Mutating a nanobody against a bacterial globin

The target was a globin domain-containing protein from Sphingomonadaceae.

Target sequence: MTPHQINLVKTTFVYALPISDAVAADFYDRLFAACPHLRKLFAMDMTAQRQKLMMTLTAIVADLDNLDQLVPMVAELARRHVGYGARDEHYAPVGAALVETLRNALGPRFTSDVEAAWGAAYGLLSSAMIQATRKAA

Starting nanobody, numbered sequentially rather than by an antibody scheme: EVQLVESGGGLVQPGGSLRLSCAASDYISSFLLGGWYRQAPGKGREFVAAILRSRTILYADSVKGRFTISRDNSKNTVYLQMNSLRAEDTAVYYCAAISEGSDLYLYWGQGTQVTVSS

Nothing here was measured: the structures were predicted, and effects on binding were computed from their interfaces.

The first trial, L58K/L106T, was expected to reduce affinity greatly. In the starting design, our first template, the nanobody's Leu58 in CDR2 lay against target Lys10 and Val14, and its Leu106 in CDR3 against target Leu17. The mutant could not be placed reliably on the target. A lysine facing another lysine and the loss of two hydrophobic contacts were both plausible causes.

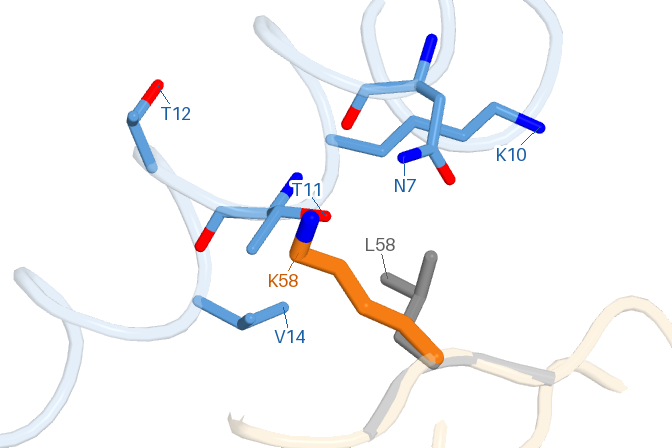
L58K overlaid on the template's pose near target Lys10 and Val14, with the old side chain gray, the new one orange and target residues blue. Throughout, dashed lines are the polar contacts of just the one model drawn; only those that persist from model to model count as bonds in the text.

L32P/L58G/I98L/Y105R was expected to give a much weaker binder. The template's Leu32 in CDR1 and Ile98 in CDR3 both touched target Thr58, while its Tyr105 rested on target Gln51. No convincing complex emerged after mutation. Glycine removed the Leu58 side chain and proline may have distorted CDR1, but the effects could not be separated.

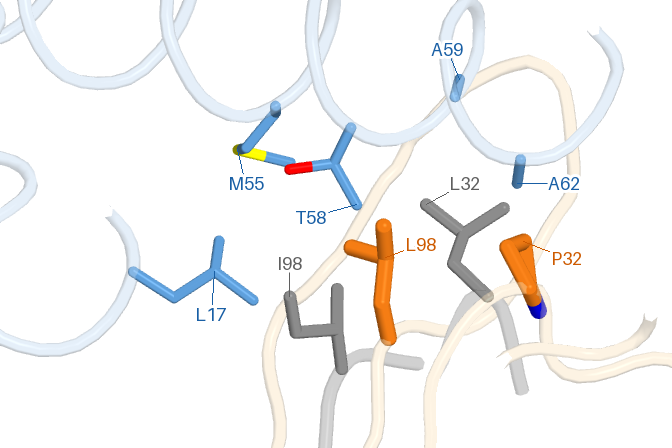
L32P and I98L with target Leu17, Met55, Thr58, Ala59 and Ala62.

With L32F/R53K/T56Q/L58G, affinity was expected to fall sharply. In the template's CDR2, Arg53 formed a salt bridge with target Asp63, and Thr56 a hydrogen bond with target Lys10. The mutant's binding mode was again uncertain. Every trial so far had replaced the nanobody's Leu58, suggesting that its packing mattered, though none changed it alone.

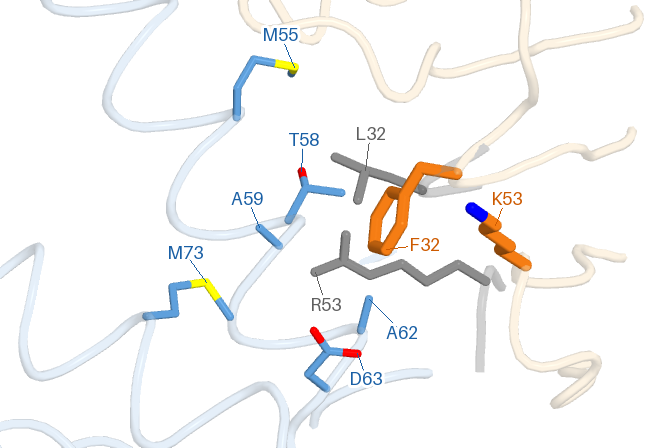
L32F and R53K overlaid on the template's pose, near target Thr58, Ala62 and Asp63.

E100S/L104P, in CDR3, was expected to enhance affinity, and the mutant became the template. Neither glutamate nor serine at 100 made a lasting contact, and proline at 104 sat against target Met55 as leucine had. The contacts therefore did not explain the gain, although proline may have stiffened the loop.

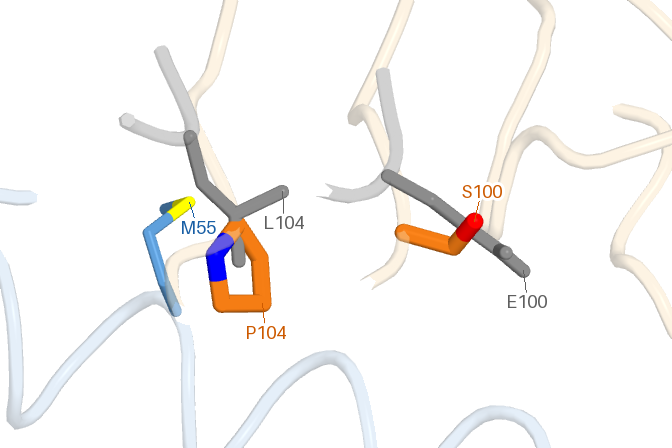
L104P and E100S with target Met55.

Next came L52I/I57L in CDR2, which was expected to make a stronger binder and was carried forward. Ile52 kept leucine's contact with target Lys10 and also reached target Ala62, while position 57 stayed off the interface. Elsewhere, the nanobody's Leu32 picked up target Ala62, its Leu33 met target Leu17, and its Arg55 formed a salt bridge with target Asp63. The altered branching may have let CDR1 and CDR2 settle more closely.

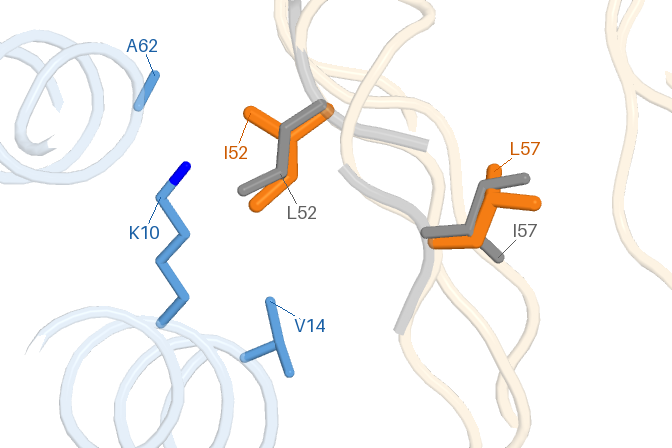
L52I and I57L with target Lys10, Val14 and Ala62.

L33V/Y105S was expected to leave affinity about the same, so the template stayed. In CDR1, Leu33 had pressed against target Leu17, whereas the shorter valine only grazed Leu17 and Thr58. Ser105 gave up tyrosine's contact with target Gln51 and just brushed Met55. The nanobody's Ala50 gained contact with target Val14, perhaps offsetting those losses.

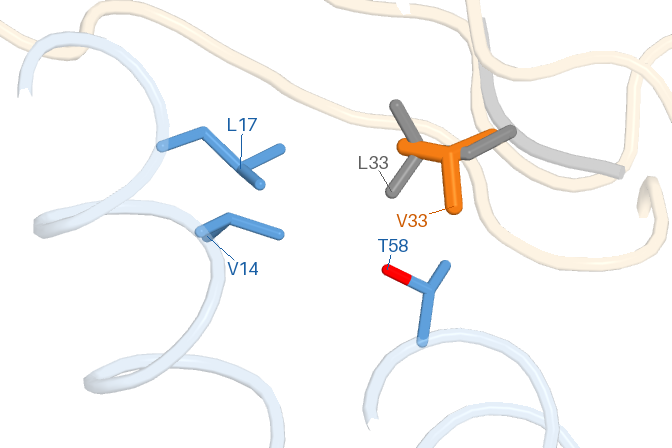
L33V with target Val14, Leu17 and Thr58.

R53Y/R55Q was expected to reduce affinity severely. The template's Arg53 paired with target Asp63, and its Arg55 with both Asp63 and Asp65, while also hydrogen bonding to the backbone of target Ala62. Tyrosine scarcely reached Asp63, and glutamine held no consistent contact. This acidic patch seemed to need positive charge opposite it, which neutral polar groups could not supply.

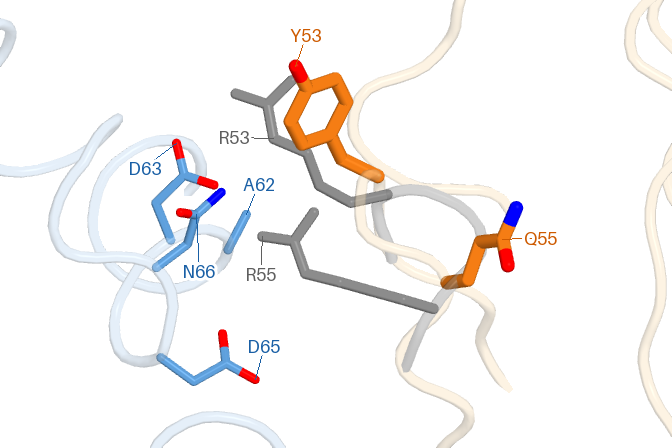
R53Y and R55Q with target Ala62, Asp63, Asp65 and Asn66.

For I98V/Y105S, little change in affinity was expected, and the pair was not adopted. Val98 kept isoleucine's contacts with target Met55 and Thr58 but lost Leu17, which the nanobody's Leu106 now covered. Ser105 again left target Gln51 and skimmed Met55. CDR3 apparently tolerated smaller side chains here.

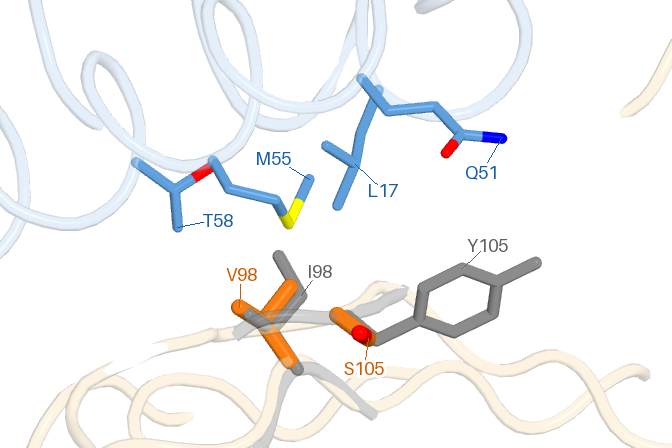
I98V and Y105S with target Leu17, Gln51, Met55 and Thr58.

The L33D/A50V mutant was expected to be a far weaker binder. Val50 in CDR2 met target Val14 more fully than alanine had, but Asp33 lost the contact with target Leu17. Although the nanobody's Phe31 and Arg53 gained packing, its Leu32 came off target Thr58 and Ala62, and its Leu58 off Val14. A charge beside a hydrophobic patch, or extra bulk at 50, may have shifted the whole interface.

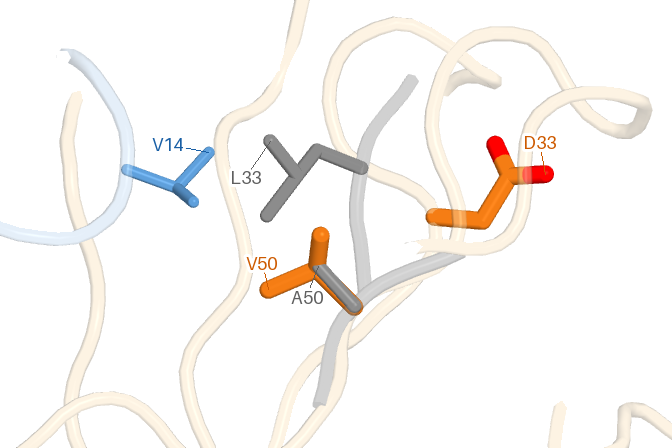
L33D and A50V near target Val14, with the template overlaid on the mutant's pose.

L32W/I98L/P104I/Y105S was expected to reduce affinity. Trp32 retained target Thr58 and Ala59 but lost Ala62, and Leu98 retained target Leu17 but lost Met55 and Thr58. Ile104 still touched Met55, while Ser105 had no stable partner. Thinner packing along this target helix was a likely cause, despite the larger side chain at 32.

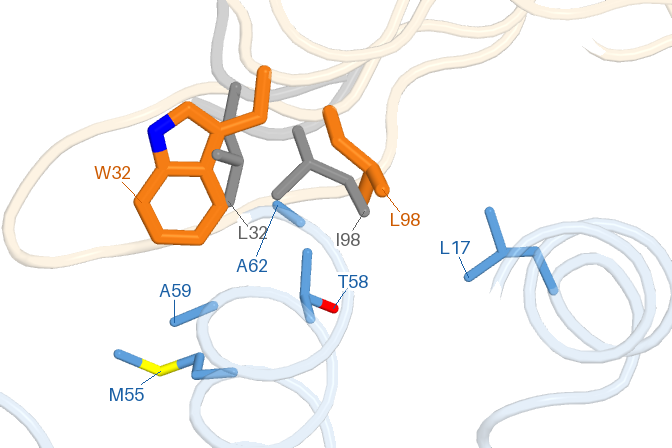
L32W and I98L with target Leu17, Met55, Thr58, Ala59 and Ala62.

L32F/L33W, in CDR1, was expected to yield a weaker binder. Both aromatic rings touched the same target residues as the leucines had. The losses lay elsewhere: the nanobody's Thr56 no longer hydrogen bonded to target Lys10, and its Leu58 and Ile98 left target Val14 and Leu17, respectively. The bulkier rings may have propped the surfaces apart.

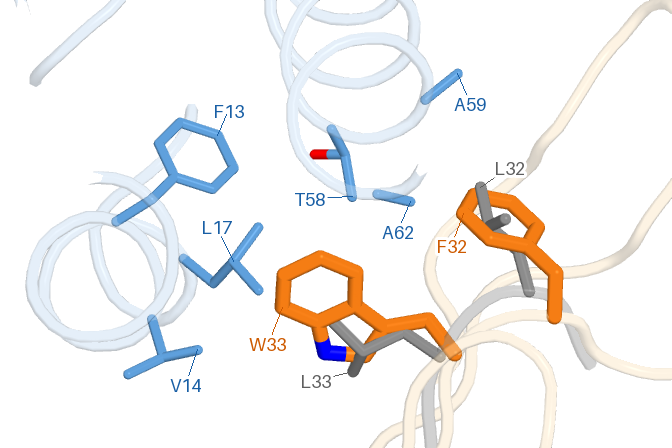
L32F and L33W with target Val14, Leu17, Thr58, Ala59 and Ala62.

From L33R/I52N/I98E/P104R, a large drop in affinity was expected. These nanobody positions had offered nonpolar surface to target Lys10, Leu17, Met55, Thr58 and Ala62. With all of them charged or polar, no dependable binding mode was found, probably because burying such groups against a largely hydrophobic face is costly.

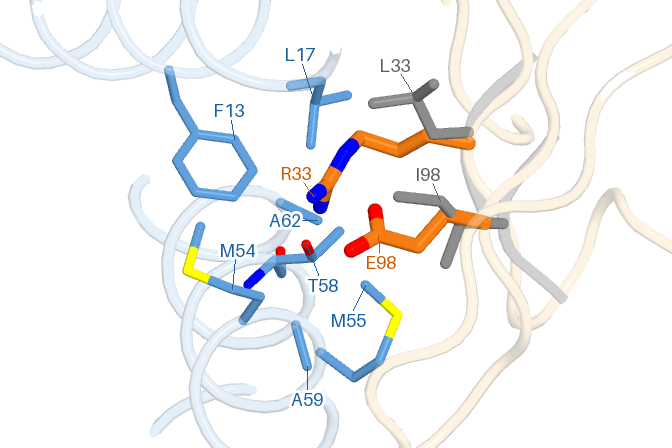
L33R and I98E overlaid on the template's pose, near target Leu17, Met55 and Thr58.

L32I/T56K/I98L/Y105V was expected to reduce affinity greatly. Ile32 held only target Ala59, Leu98 lost target Leu17, and Val105 left target Gln51 for a glancing contact with Met55. Lys56 lost the hydrogen bond to target Lys10, possibly through charge repulsion, and hardly reached Asn7. The nanobody's Leu33 and Arg55 also parted from target Leu17 and Asp65, so the damage was widespread.

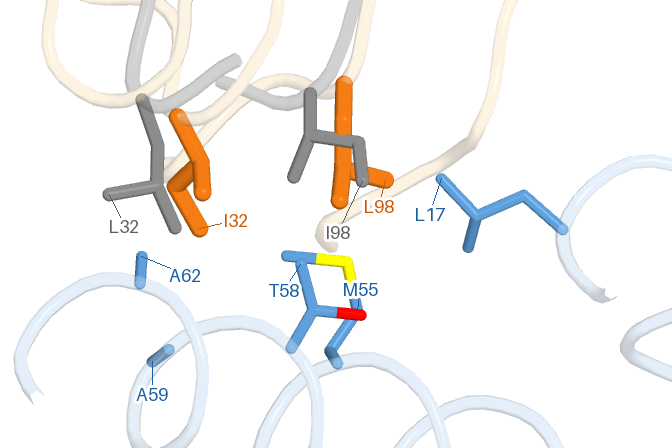
I98L and L32I with target Leu17, Met55, Thr58, Ala59 and Ala62.

L33V/G34T/I98V/Y105S was expected to enhance affinity, and all four mutations entered the template. Ser105 now hydrogen bonded to target Gln51, where tyrosine had simply packed. Val98 touched target Thr58, Val33 lightly brushed target Leu17 and Thr58, and Thr34, like glycine, had no persistent contact. The other mutations had been neutral in pairs, so Thr34 may have adjusted the loops from within, but its effect could not be distinguished from that of the combination.

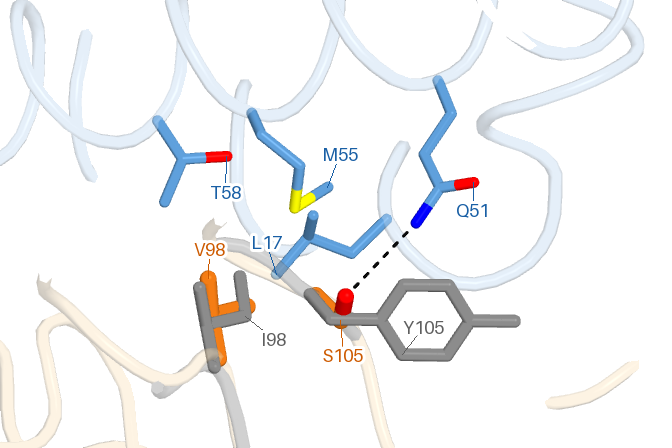
I98V and Y105S with target Leu17, Gln51, Met55 and Thr58.

The I52L/P104A mutant was expected to bind about as well as this template, which was retained. Leu52 traded target Ala62 for Lys10. Ala104 stayed on target Met55 and added a backbone hydrogen bond to Gln51, while the nanobody's Val33 and Val98 gained target Leu17 and Met55, respectively. The contacts did not explain why these additions brought no predicted benefit.

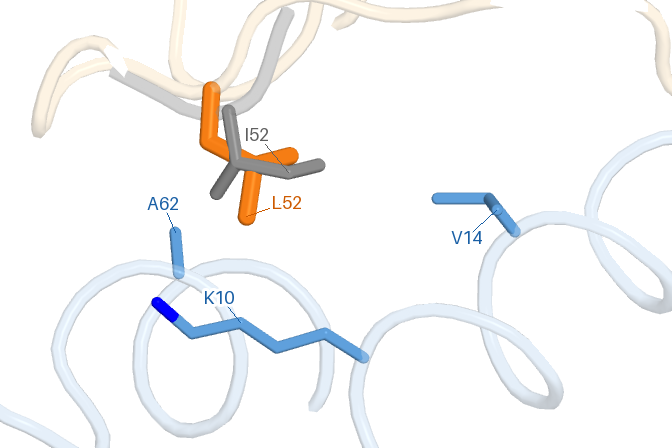
I52L with target Lys10, Val14 and Ala62.

L32I/R53K/T56D/S105Y was expected to make little difference to affinity and was not carried forward. Lys53 preserved the salt bridge to target Asp63. Asp56 formed one with target Lys10 but sat near the like charge of target Asp65. Tyr105 lay across target Leu17, Met54 and Met55 and hydrogen bonded to Thr58, while Ile32 lost target Ala59 and the nanobody's Pro104 lost Met55. Gains and losses seemed to cancel.

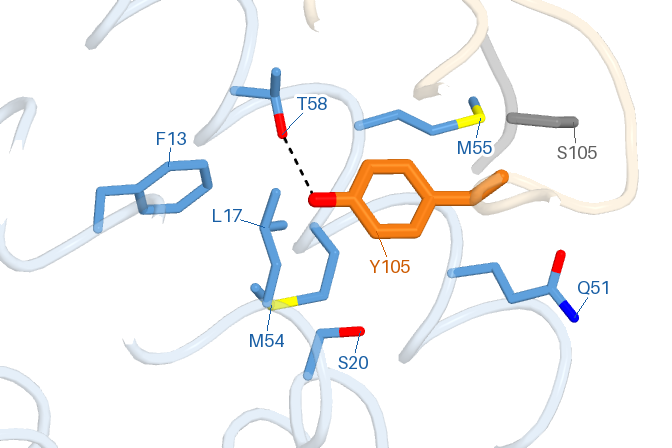
S105Y with target Leu17, Gln51, Met54, Met55 and Thr58.

R53M/L106D was expected to produce a much weaker binder. Methionine removed the charge that had paired with target Asp63, and aspartate put a charge where leucine had rested on target Met55. The complex could no longer be modelled with confidence, and either mutation could have been responsible.

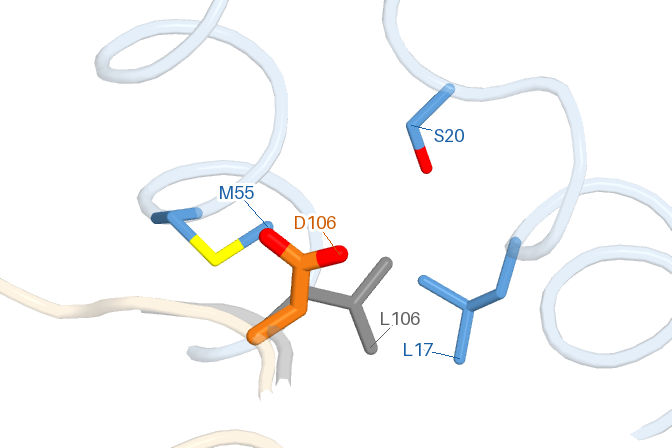
L106D overlaid on the template's pose, near target Leu17, Ser20 and Met55.

The best design thus carried L33V/G34T/L52I/I57L/I98V/E100S/L104P/Y105S. It was expected to be a far stronger binder than the starting nanobody, and its interface was predicted with confidence.

Final sequence: EVQLVESGGGLVQPGGSLRLSCAASDYISSFLVTGWYRQAPGKGREFVAAIIRSRTLLYADSVKGRFTISRDNSKNTVYLQMNSLRAEDTAVYYCAAVSSGSDPSLYWGQGTQVTVSS

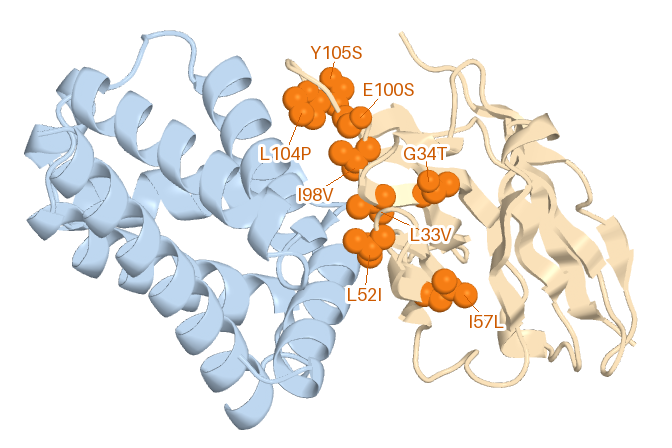
The whole final complex, with the target pale blue, the nanobody pale orange and the side chains that differ from the start as orange spheres.

What, then, did this target want? The predictions favored a hydrophobic center of moderately sized side chains: the nanobody's Leu32 on target Thr58 and Ala59, Ile52 on Ala62, Leu58 on Lys10 and Val14, Val98 on Thr58, and Pro104 and Leu106 on Met55. The nanobody's framework residues Tyr37, Arg45, Phe47 and Trp108, which were never varied, covered target Val14, Tyr15 and Pro18.

Around that center, they favored positive charge at nanobody positions 53 and 55, facing target Asp63 and Asp65, and small hydrogen-bonding residues at 56 and 105, facing target Lys10 and Gln51. Lys53, Asp56 and Tyr105 were also tolerated together in the nanobody. The warnings all came from combined mutations, but the predictions argued against large aromatics at nanobody positions 32 and 33, charges at 33, 98, 104 or 106, lysine at 56, replacing Leu58, and neutralizing the arginines opposite the target's acidic patch.